Student: The target is a phage protein from Lactococcus: MTPKQKLLNDIKEGMTNGSVTLSVDIVIPDMPRKETVINHRDNFLVKHDYYEKAYDDSLRLLTNSEIRIASYRIGTNYVEVPE

The starting design is a 94-residue minibinder: QRVRFSASGGSGEESAENVAKFLKYNLPALFDFVLEKKKKGVSPEEIFEKVIEKAEIIVEEAKEDPDAQKFLEALKKNRGMASELVKLVEELKQ

How does it sit on the target?

Tutor: All the structures and binding effects here are computed predictions, not measurements. The binder's second helix, through A29, L30, D32, F33 and K37, lies against the target's loop from D30 to R33 and the strand residue E35. Its third helix sets I57 and I58 against target I28, while binder E61 hydrogen bonds to target Y50 and Y55. This design is our first parent, the best so far against which a variant is compared.

Student: Binder K37 forms a salt bridge with target D30. True or false: K37→R would cost some binding.

Tutor: False; predicted binding is retained, and the parent stays. Arginine finds no lasting contact, and binder F33 also loses touch with target D30, so the salt bridge seems dispensable.

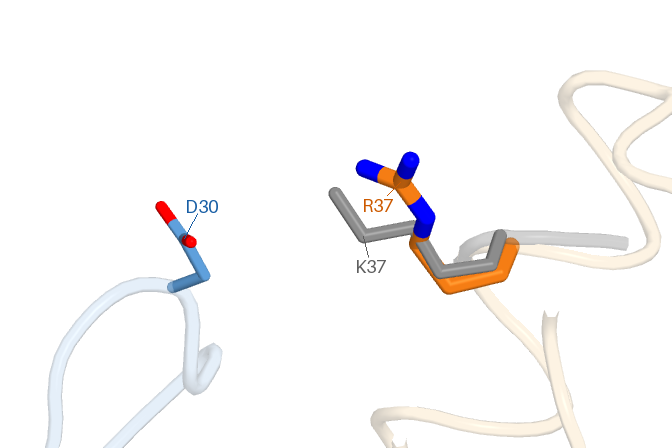
K37→R beside target D30, with the old side chain gray, the new one orange and target residues blue. The close-ups each come from a single predicted structure, whose polar contacts are dashed; the text goes by what most predictions agree on, which may be fewer bonds.

Student: Binder E60, in the third helix, grazes target Y50. With E60→L, does the binder become less sticky?

Tutor: No, it is predicted to be about as sticky, so E60 stays. Leucine only brushes target K47 and Y50, probably burying too little surface to matter.

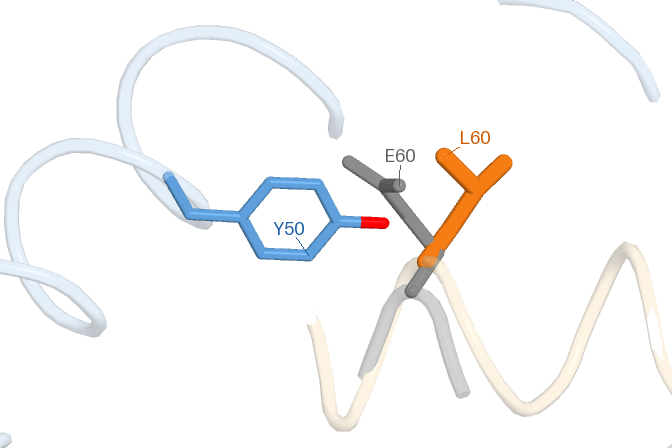
E60→L with target Y50.

Student: Binder L30 rests on target M31, and its backbone hydrogen bonds to target E35. Does L30→D reduce binding?

Tutor: Yes, predicted binding falls sharply, and the binder can no longer be placed reliably. Aspartate likely removes nonpolar contact with the methionine while bringing a negative charge near the glutamate.

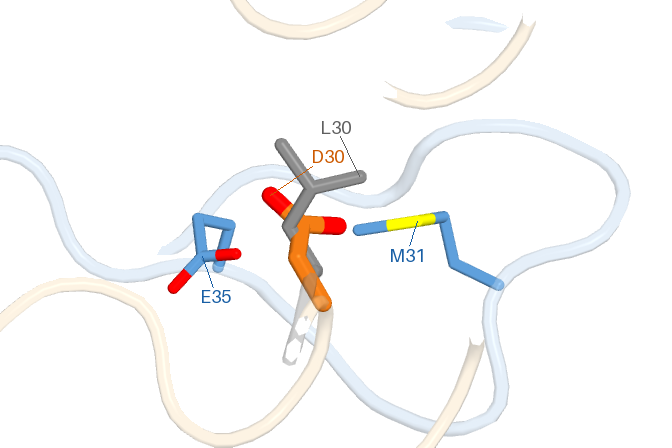
L30→D laid onto the parent's pose, with target M31 and E35.

Student: Binder F33 lies across target D30, M31 and P32. What does F33→I do to affinity?

Tutor: It greatly reduces predicted affinity, leaving no trustworthy bound arrangement. Isoleucine is hydrophobic too, but it branches close to the backbone and may be a poor substitute for a flat ring against this loop.

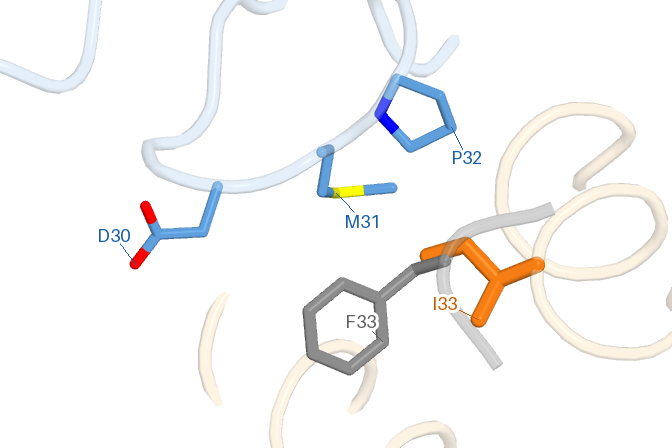
F33→I with target D30, M31 and P32.

Student: Binder D65 sits in a loop, with no consistent target contact. Would you keep D65→P or drop it?

Tutor: Either way; predicted binding hardly shifts, and the parent stays. Proline makes no lasting contact either, and the loop apparently tolerates its restricted backbone.

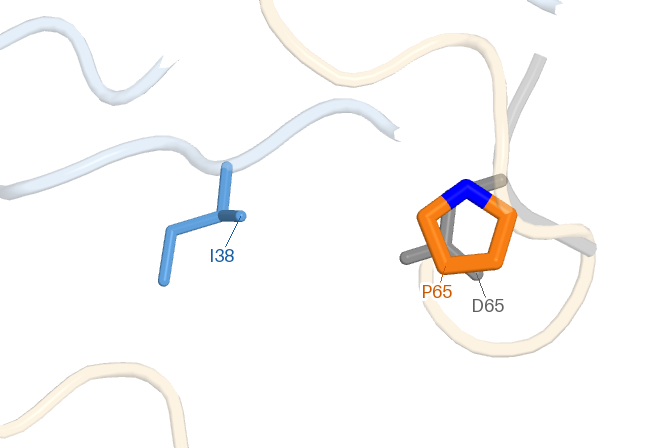
D65→P with target I38.

Student: Binder A29 nestles against target R33 and E35, with a backbone hydrogen bond to the latter. What follows from A29→L?

Tutor: Decline, and the predicted loss is large. The binder's placement becomes uncertain, so the reason is an inference: where the backbone comes this close to the target, leucine may lack room.

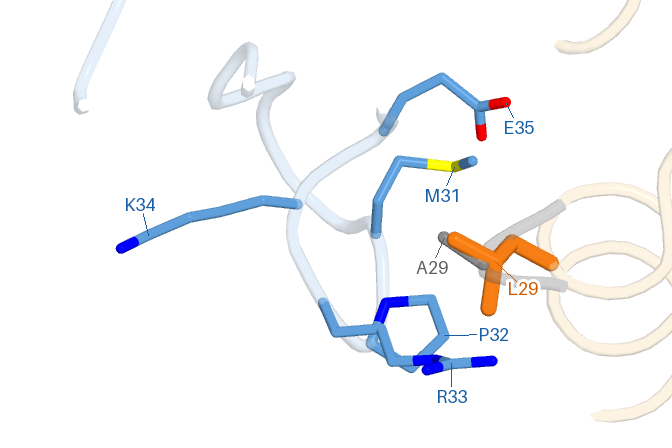
A29→L with the target stretch from M31 to E35.

Student: Binder I57 touches target I28 and I67. True or false: I57→T would cost some binding.

Tutor: True, binding is predicted to weaken. Threonine reaches the same residues, but a smaller side chain bearing a hydroxyl is probably a poorer partner for oily isoleucines.

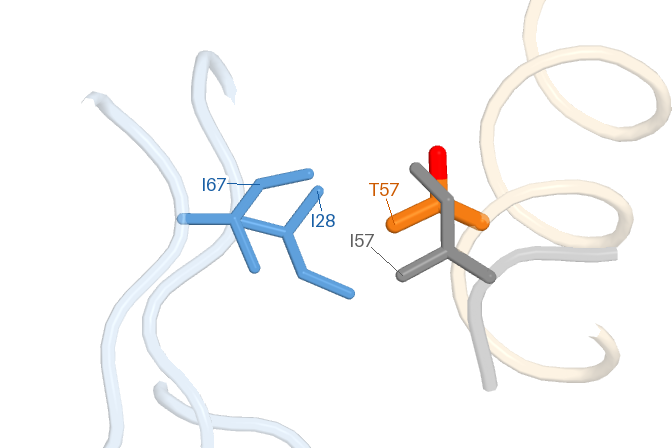
I57→T with target I28 and I67.

Student: Back to binder L30, against target M31 and backbone-bonded to target E35. Does L30→Y make the binder less sticky?

Tutor: Yes, far less sticky in the prediction, with no dependable docking geometry. The bulky ring and its hydroxyl may not fit the space that leucine fills.

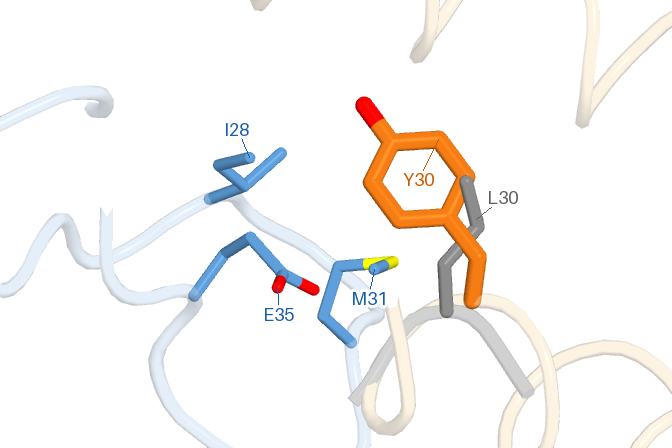
L30→Y with target I28, M31 and E35.

Student: Binder F48, in the third helix, has no sustained contact with the target. Does F48→Y reduce binding?

Tutor: No, it increases predicted binding, and this variant becomes the parent. Tyrosine doesn't engage the target either, so direct contacts don't explain the gain.

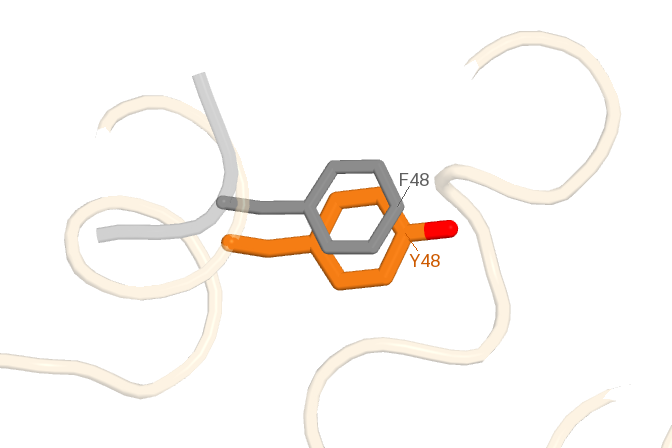
F48→Y, with no target residue close enough to be drawn.

Student: The new parent still has A29 against target R33 and E35, with its backbone bond to E35. What does A29→S do to affinity?

Tutor: It reduces predicted affinity, even though serine keeps those contacts and adds a hydrogen bond to the backbone of target R33. Perhaps fitting a hydroxyl into this tight spot, and stripping away its water, costs more than the bond returns.

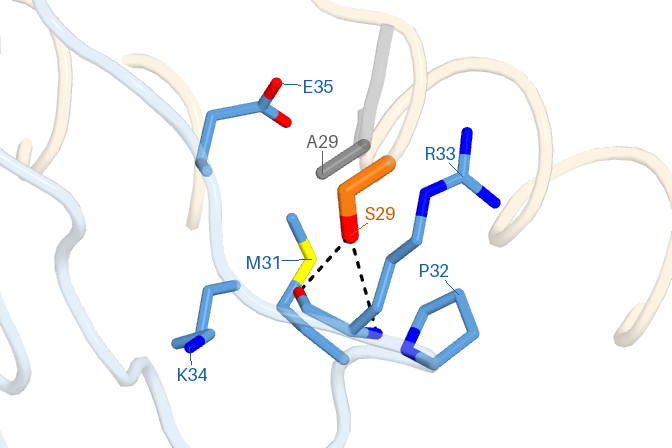
A29→S with the target stretch from M31 to E35.

Student: L30→M replaces the binder leucine that touches target M31 and bonds through its backbone to target E35. Keep it or drop it?

Tutor: Drop it; predicted binding suffers. The backbone bond survives, but the contact with target M31 goes. Elsewhere, binder K63 meets target Y50, while binder E64 loses a salt bridge that the current parent makes to target K47. Taken with aspartate and tyrosine, this suggests that the site favors leucine's shape as well as its greasiness.

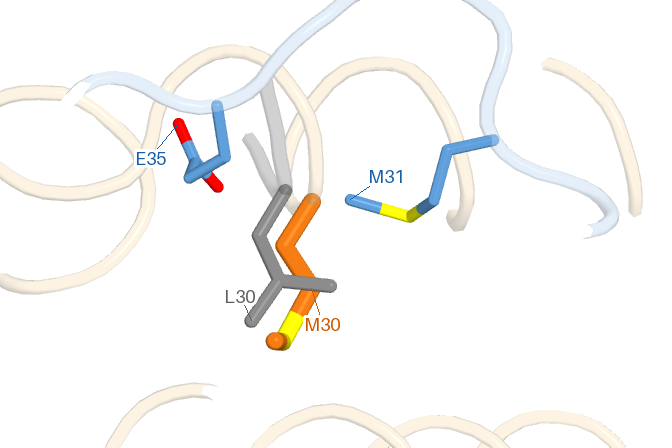
L30→M with target M31 and E35.

Student: Binder F33 covers target D30, M31 and P32. Describe the effect of F33→L.

Tutor: Decline, as predicted binding goes. Leucine keeps target M31 and P32 but misses D30, and the bridge from binder E64 to target K47 is lost here too. Leucine probably covers the loop less fully than the ring does.

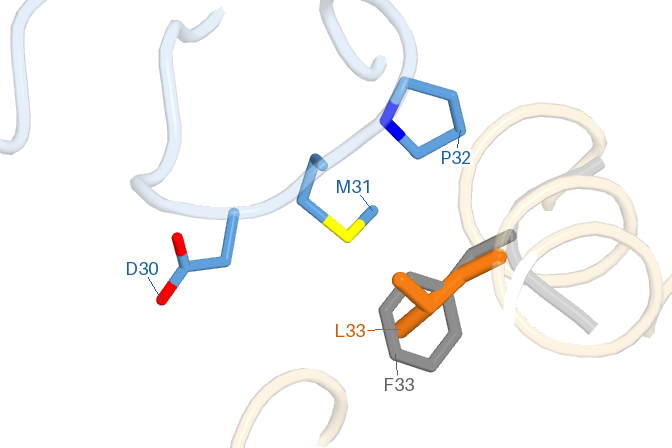
F33→L with target D30, M31 and P32.

Student: Binder L27, in the loop before the second helix, leans on target E35. True or false: L27→F would cost some binding.

Tutor: False; it gains predicted binding, and F27 joins Y48 in the parent. Its partner is still target E35, so the contacts say little about why. The broader ring may cover the glutamate's carbon chain better.

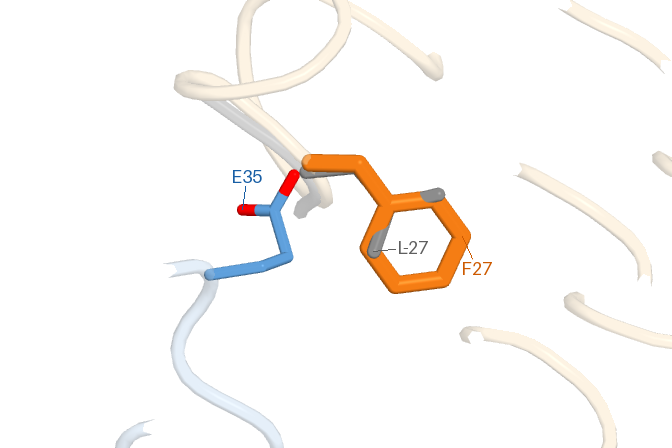
L27→F with target E35.

Student: With that phenylalanine now against target E35, does F27→Y make the binder less sticky?

Tutor: No, it is expected to be about equally sticky, and F27 stays. Tyrosine also lies on target E35, suggesting that the ring matters and the hydroxyl adds little.

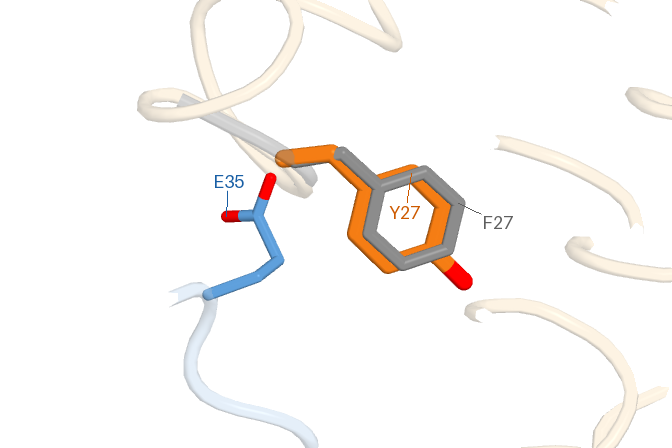
F27→Y with target E35.

Student: In this parent, A29 still touches target R33 and E35 and bonds to E35 through its backbone. Does A29→L reduce binding in this setting?

Tutor: Yes, the predicted loss is again large. Leucine touches target M31, R33, K34 and E35, but its neighbors pay: binder F27 leaves target E35, binder L30 loses its backbone bond to that glutamate, and binder F33 leaves target D30. The larger side chain seems to wedge the surfaces apart.

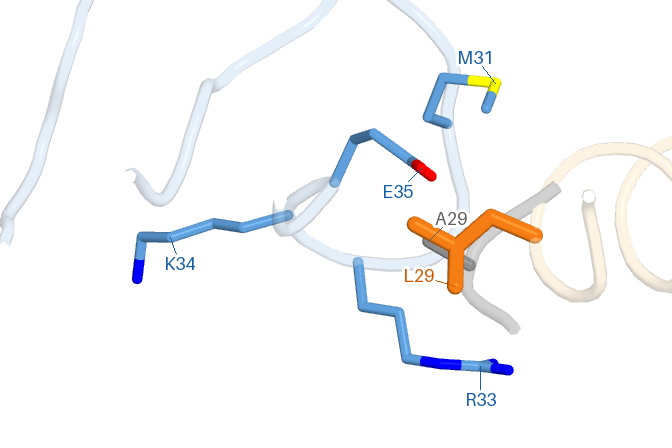
A29→L with target M31, R33, K34 and E35.

Student: Binder A62, in the loop after the third helix, only skims target V37 and K47. What does A62→N do to affinity?

Tutor: It raises predicted affinity, so N62 is carried forward with F27 and Y48. Asparagine settles against V37 on the target's strand. Its extra length probably closes a gap that alanine leaves open.

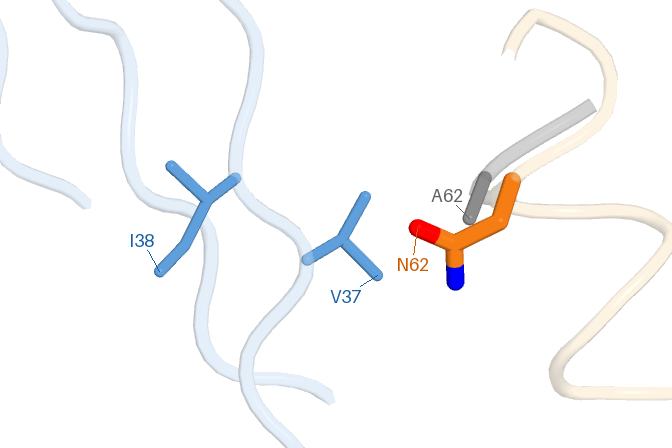
A62→N with target V37 and I38.

Student: Binder E61 lies against target I26, Y50 and Y55, hydrogen bonds to those tyrosines, and bonds through its backbone to target K47. Would you keep E61→Q or drop it?

Tutor: Drop it; modelled binding suffers. Glutamine keeps the hydrogen bonds but no longer fits snugly against target Y55, while binder K54 picks up contact with target D30. A charged carboxylate may accept stronger bonds from the tyrosine hydroxyls than a neutral amide can.

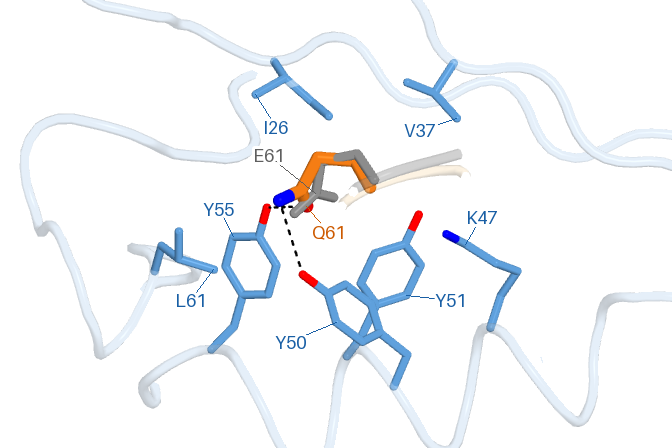
E61→Q among target residues including I26, K47, Y50 and Y55.

Student: F33→A removes the binder ring that spans target D30, M31 and P32. What happens to binding?

Tutor: Decline, according to the prediction. Alanine reaches only target P32, and binder F27 loses contact with target E35, although binder P28 gains a backbone hydrogen bond to target R33. Lost coverage is the likely cause. Size can't be everything, though, since isoleucine fares worse against its own parent than alanine does here.

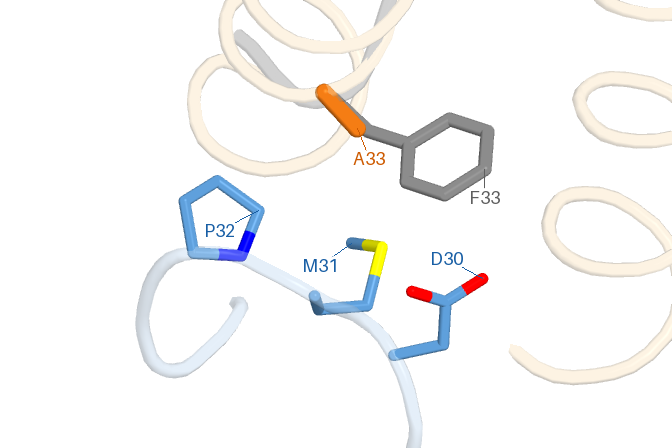
F33→A with target D30, M31 and P32.

Student: Which design comes out best overall?

Tutor: The one carrying L27→F + F48→Y + A62→N, which is predicted to bind far better than the start. Its sequence is: QRVRFSASGGSGEESAENVAKFLKYNFPALFDFVLEKKKKGVSPEEIYEKVIEKAEIIVEENKEDPDAQKFLEALKKNRGMASELVKLVEELKQ

Its interface is modelled with confidence and keeps the original core. It also has binder R2 touching target I38 and hydrogen bonding to the backbone of target T36, and binder E64 forming a salt bridge with target K47. No variant tests either binder residue directly.

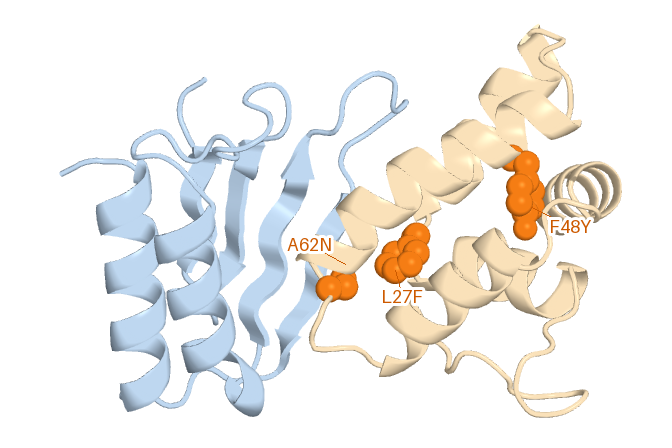
The whole final complex, with the target pale blue, the binder pale orange and the side chains that differ from the start as orange spheres.

Student: So what does this target want from a binder?

Tutor: The predictions favor a close fit against the target's stretch from D30 to E35. On the binder, that means a tiny alanine at 29, leucine at 30 and phenylalanine at 33, with the backbone at 29 and 30 bonded to target E35. Along the third helix, they favor hydrophobic isoleucine at 57 against target I28 and I67, and charged glutamate at 61 facing target Y50 and Y55.

The predicted gains lie outside that core: an aromatic ring at binder position 27, asparagine at 62 and, for unexplained reasons, tyrosine at 48. Binder positions 37, 60 and 65 tolerate the mutations tried without benefiting.

The predictions argue against bulk or a hydroxyl at binder position 29, an acid, a ring or a more flexible chain at 30, losing the ring at 33, a small polar residue at 57, and removing the charge at 61. Added contacts are no guarantee of a gain, especially if they displace the ones around them.